# Mutating a minibinder against the sulfur relay protein DsrC

The target was the bacterial sulfur relay protein DsrC.

Target sequence: MAELQVKEGTVEINEDGFLVDPEKWSRDVAEAIARENKVEMSDRHWVVIDYMRKDYQESGKSPTVRRITKNSGVDTKELYKLFPVRPGGTAARIAGVPKPEGCV

Starting binder sequence: SNAVWLRILKIIFAEAKSAYDAVKAAKGNASKEQLDDAEDMKDILEDILGLNPSDKGDTPELKAMKKEARKLIGKIRALLA

Modelled complex:
Amino acid sequence: MAELQVKEGTVEINEDGFLVDPEKWSRDVAEAIARENKVEMSDRHWVVIDYMRKDYQESGKSPTVRRITKNSGVDTKELYKLFPVRPGGTAARIAGVPKPEGCV
Amino acid sequence: SNAVWLRILKIIFAEAKSAYDAVKAAKGNASKEQLDDAEDMKDILEDILGLNPSDKGDTPELKAMKKEARKLIGKIRALLA
């Protein structure tokens, strides 16, 4: 277990970098996780994160990279520019949703 | 730029190769997750190639990488057929 500093104190992430308590997610928490993953958040990053959270709330599953690139308005090239290392997993960590199926 | 695109292609290729190798190593016993991962990586690799389809003016490295990516796509299709 590790702790990240946010405006409201600390939050816990597990060994895989995912938020332990999903109820503690906020944009401040997301930015702390993004810093741990060497991602500087931009408006286009938030398009992806907001899509993933909405899709997860509606479907019960974290969206795959393929579903993100088809439905979020962020295509494959842009997604890999925004999240150059394991974009599905990295985006899911920042979004506070579970690890997506498919491992990318 | 072609340099950025090539870096992205190499990343996707490595992940697709890993997914392919896992399914191949399973020798018919691949899990649903492994099969889905390989198919998703094939689709992602096809997408990224589709954004830079012409080989005209490509460096030798870029031409070689695109050739290897096309071969890997074909291998994944055959493996999952």

All structures here were predicted, and every change in binding was a computational model's judgment of them rather than a measurement.

## Round 1: I11W

I11W, in the binder's first helix, was predicted to bind more weakly than the starting design. I11 had packed against target Y80, whereas the tryptophan variant could not be placed reliably on DsrC. The large indole may have needed more room than this spot offered, and isoleucine stayed.

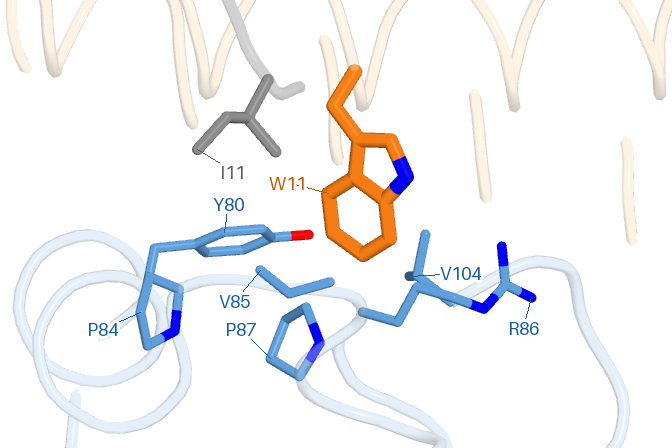
I11W near target Y80, P84 and P87, with the old side chain in gray, the new one in orange and target residues in blue. These views use one predicted model apiece and draw its polar contacts as dashes; the discussion ignores those that don't recur across predictions.

## Round 2: D47L

D47L, in the second helix, came out behind the parent in the prediction. The aspartate had only grazed target T69 and T76, and the leucine variant gave no trustworthy arrangement to inspect. Such light contacts did not explain the loss, though the site may have preferred a charged group to a greasy one.

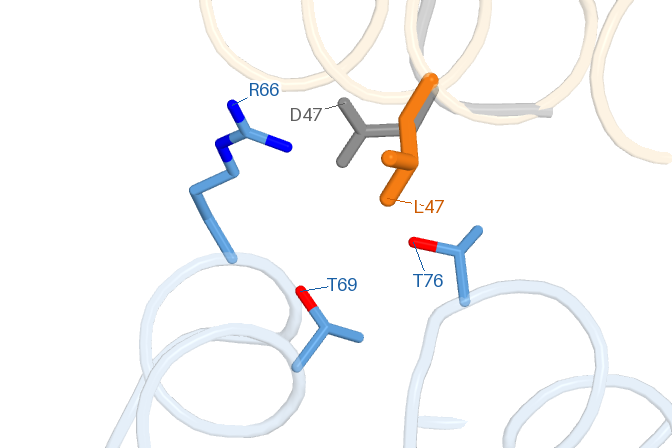
D47L overlaid on the parent's pose, beside target R66, T69 and T76.

## Round 3: D40T and M41L

The predicted effect of pairing D40T with M41L in the second helix was negative. In the parent, D40 brushed target T64 and M41 rested against target V104, but the variant's placement was uncertain. One mutation removed a charge and the other introduced a branched side chain, and this round could not separate their effects.

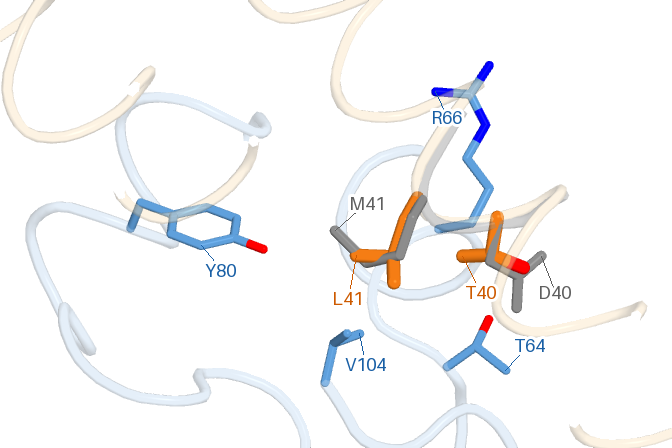
D40T and M41L superimposed on the parent's pose, with target T64, R66, Y80 and V104.

## Round 4: D43Q and I44Y

D43Q and I44Y, also neighbors in the second helix, together gave a predicted loss. D43 had lain against target R66, and I44 against target V65 and Y80. No dependable complex emerged for the variant. A bulky, polar-tipped tyrosine might have crowded that hydrophobic patch, but neither mutation could be blamed individually.

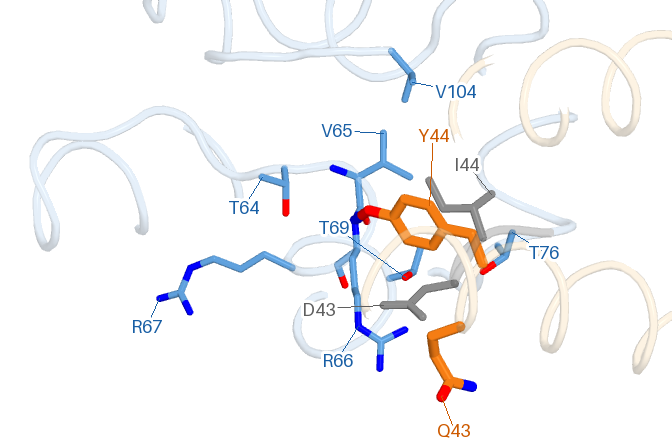
D43Q and I44Y among target residues including V65, R66, T69 and T76.

## Round 5: V4E

With V4E, near the start of the first helix, the design was predicted to bind far more tightly. Valine had barely reached target K81. Glutamate packed against target K77 and K81 and formed salt bridges with them, while binder L51 lost its packing on K77.

The longer, negatively charged side chain probably suited these lysines, which sat a helical turn apart, because it could meet both their hydrocarbon stems and their charged tips. This variant became the parent.

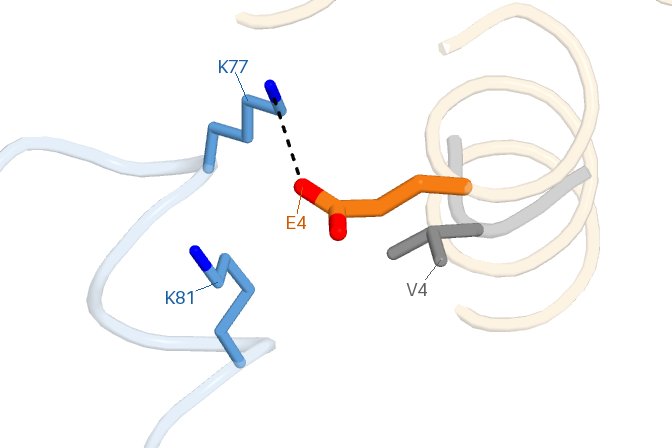
V4E beside target K77 and K81.

## Round 6: L51F

L51F, in the second helix, was expected to make a weaker binder than the new parent. Leucine had packed on target D75, and phenylalanine reached target K77 as well. However, binder E4 lost its packing and salt bridge with K77, and binder W5 also lost its packing there. The ring seemed to gain its contact at the expense of more useful ones, so leucine was retained.

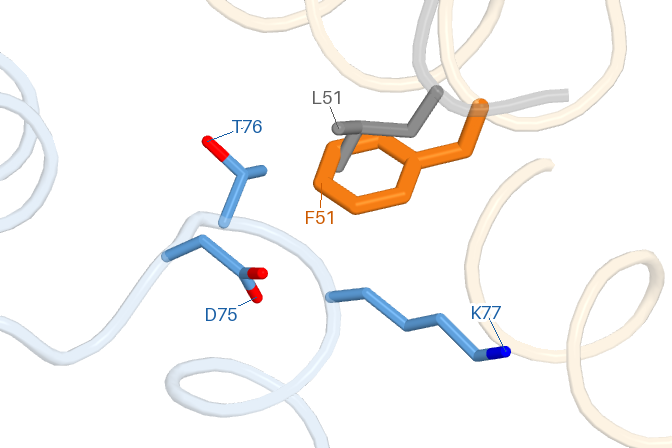
L51F with target D75, T76 and K77.

## Round 7: I12W

I12W, in the first helix, came out far behind in the prediction. I12 had sat against target Y80, and with tryptophan the model found no convincing way to dock the binder. As at neighboring position 11, the space around that tyrosine appeared to suit a compact aliphatic group better than a fused ring.

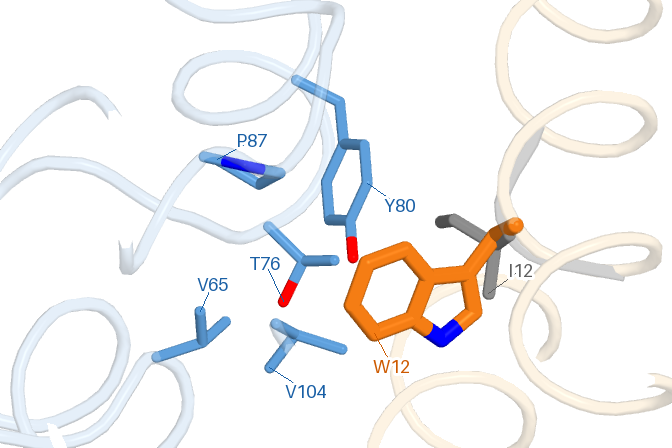
I12W laid onto the parent's pose, near target V65, Y80, P87 and V104.

## Round 8: D43G

D43G, in the second helix, produced a predicted gain. Aspartate had packed against target R66 and formed a salt bridge with it, while glycine made only glancing contact.

The contacts alone did not explain this, especially as glycine usually destabilizes a helix. Perhaps removing the side chain let the arginine settle more favorably among the binder's other acidic residues. D43G was carried forward alongside V4E.

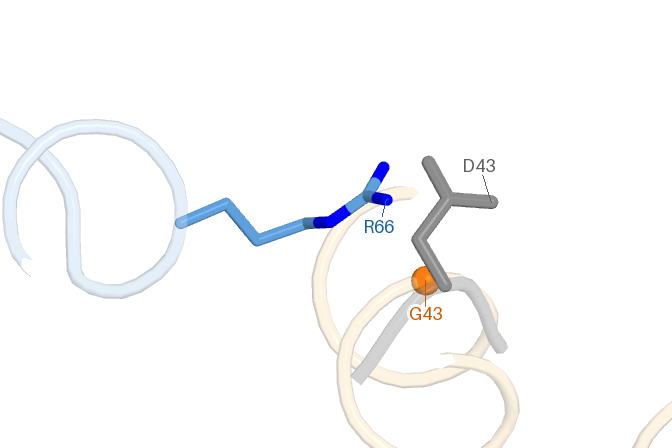
D43G next to target R66.

## Round 9: E15Q and D40E

E15Q in the first helix and D40E in the second together came out ahead in the prediction. Q15 preserved the hydrogen bond that E15 had made to target Y80, without the negative charge. D40 had only skimmed target R66, E101 and G102, whereas E40 hydrogen-bonded to the backbone of target V65 and R66 and packed against R66.

Glutamate's extra methylene plausibly brought its carboxylate within reach of that backbone, but neutralizing position 15 could also have mattered. Neither mutation was tested alone, and both joined the parent.

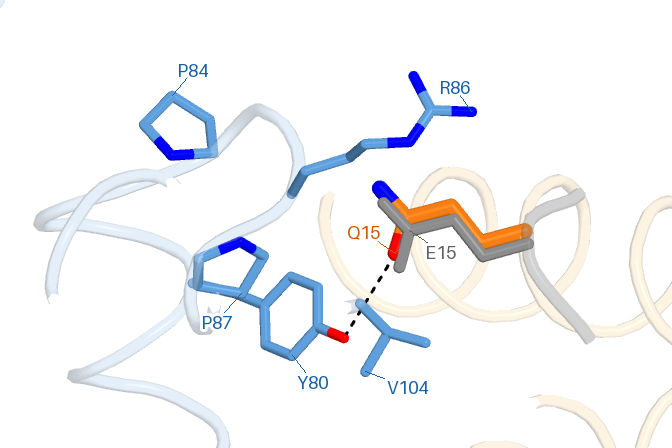
E15Q with target Y80, P84, R86, P87 and V104.

## Round 10: G43E

G43E put an acid back at binder position 43, and the predicted effect was negative. Where glycine had hardly touched target R66, glutamate packed against it and made a salt bridge. Binder D47 also gained a hydrogen bond to target T76.

Both acids at this position had now trailed glycine despite pairing with the arginine. The cost of restraining and desolvating those charges, close to binder E40 and D47, may have outweighed the attraction. Glycine stayed.

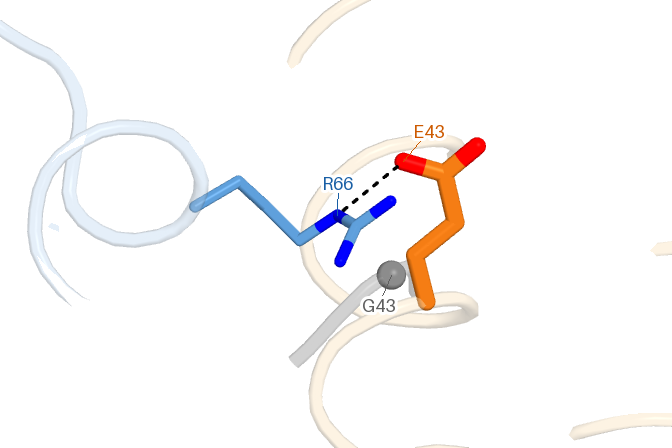
G43E beside target R66.

## Round 11: I44V

I44V, in the second helix, left predicted binding about the same. Valine packed against target V65, R66 and Y80 just as isoleucine had, suggesting that a branched hydrophobic residue one carbon smaller could still cover the patch. With no clear advantage to switching, the parent kept I44.

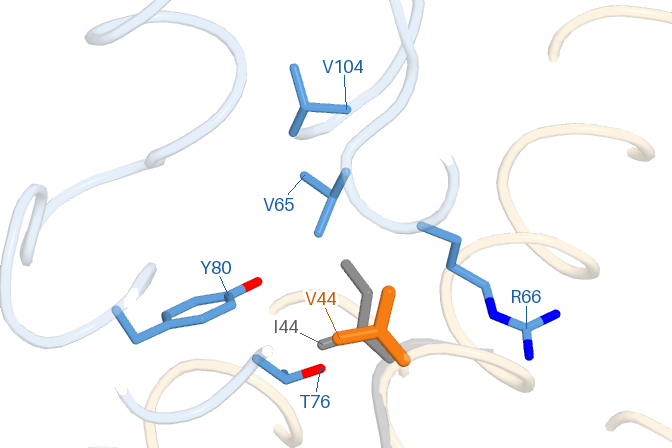
I44V among target V65, R66, T76, Y80 and V104.

## Round 12: M41L

M41L, this time on its own, was essentially neutral in the prediction. Both side chains rested on target V104, which apparently accepted either hydrophobic shape. That hinted at D40T or the combination as the problem in round 3, although the parent had changed since then. Methionine was retained.

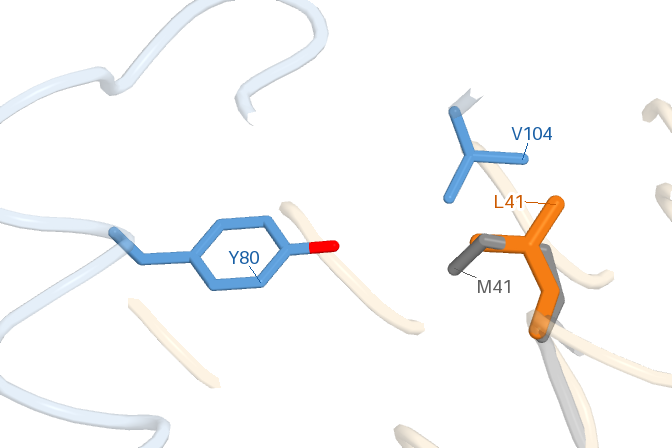
M41L near target Y80 and V104.

## Round 13: K24D

K24D reversed a charge in the first helix and came out roughly level with the parent in the prediction. Neither lysine nor aspartate made any lasting contact with DsrC, so the position was probably too far from the interface for its charge to matter. The mutation was not kept.

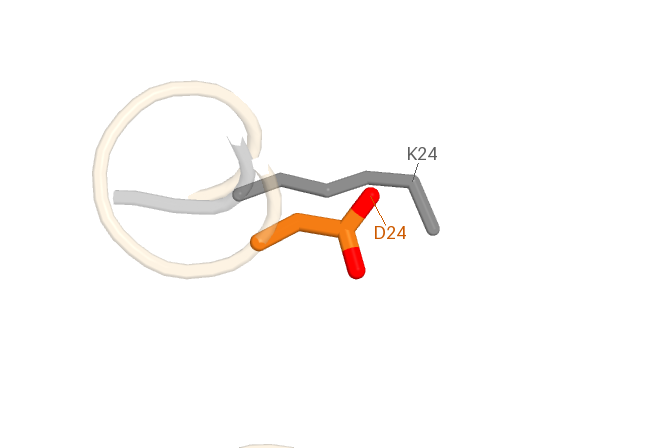
K24D, with no target residue close enough to be drawn.

## Round 14: K32Y and I48G

The variant carrying K32Y and I48G, both in the second helix, was predicted to bind more weakly. K32 had lightly touched target E101, and tyrosine found no consistent partner. I48 had packed against target T76 and K77, while glycine only grazed T76. Binder I44 also lost its packing on target R66.

Stripping away the isoleucine side chain was a plausible cause, but the pairing left that unproven. Both mutations were dropped.

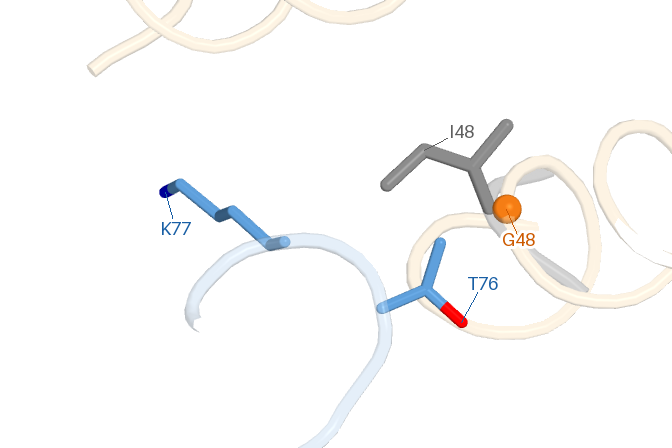
I48G opposite target T76 and K77.

## Round 15: W5Y and I12F

Combining W5Y and I12F in the first helix brought a large predicted loss. W5 had lain against target K77 and I12 against target Y80, and the variant's position on DsrC could not be established. The result echoed I12W and fitted the idea that rings crowded position 12, though shrinking W5 might have contributed too.

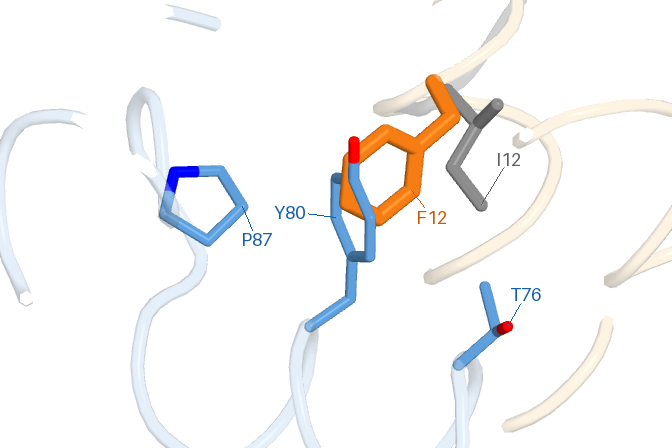
I12F overlaid on the parent's pose, with target T76, Y80 and P87.

## Round 16: I44W

I44W, in the second helix, was expected to yield a much weaker binder. Isoleucine had nestled against target V65, R66 and Y80, but the tryptophan variant had no reliable bound structure. Since valine was tolerated and the pair containing I44Y fell behind, a size limit seemed the simplest reading. The parent was unchanged.

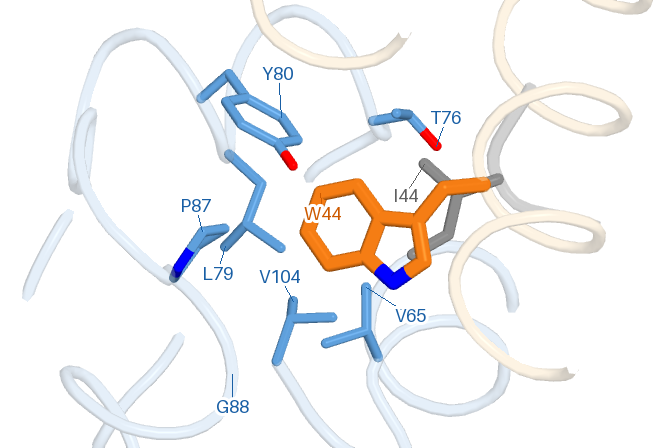
I44W among target residues including V65, L79, Y80, P87 and V104.

## The best design and what DsrC favored

The best design was the parent from round 9, carrying V4E, E15Q, D40E and D43G. It was predicted to bind far more tightly than the start, and its interface was modelled with confidence.

Final binder sequence: SNAEWLRILKIIFAQAKSAYDAVKAAKGNASKEQLDDAEEMKGILEDILGLNPSDKGDTPELKAMKKEARKLIGKIRALLA

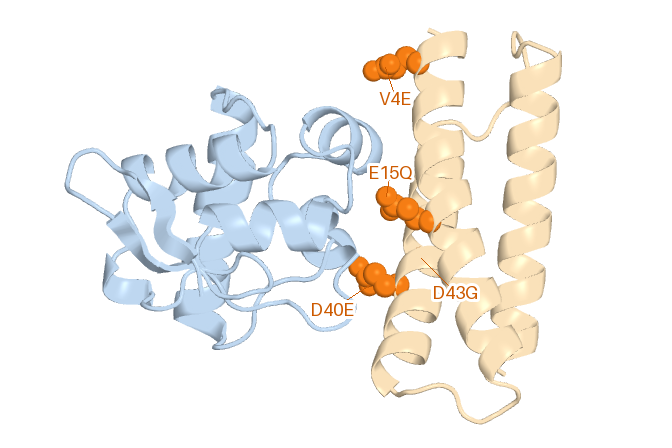
The whole final complex, with the target in pale blue, the binder in pale orange and side chains that differ from the start as orange spheres.

The predictions favored a core of aliphatic side chains. Binder I8, I11, I12 and I44 gathered around target Y80, with binder Q15 supplying a hydrogen bond to it. Binder M41 covered target V104, while binder I48 and L51 lay along target D75 to K77. Valine at position 44 and leucine at position 41 were each acceptable substitutes.

Around that core, they favored well-placed acids. Glutamate at binder position 4 gave a large predicted gain near the target's lysines, although in the final model it only packed on target K81, with binder W5 against target K77. Binder E40, introduced together with Q15, reached the backbone of target V65 and R66. Binder D47 formed a salt bridge with target R66. Binder E33 paired with target K99 and binder D37 hydrogen-bonded to the backbone of target C103, though neither was varied.

The predictions argued against tryptophan at binder positions 11, 12 and 44, phenylalanine at 51, leucine at 47 and, less certainly, glycine at 48. At position 43 they preferred glycine to either acid, even at the cost of a salt bridge. Overall, they favored compact hydrophobic packing around target Y80, bordered by polar side chains that reached their partners without displacing their neighbors' contacts.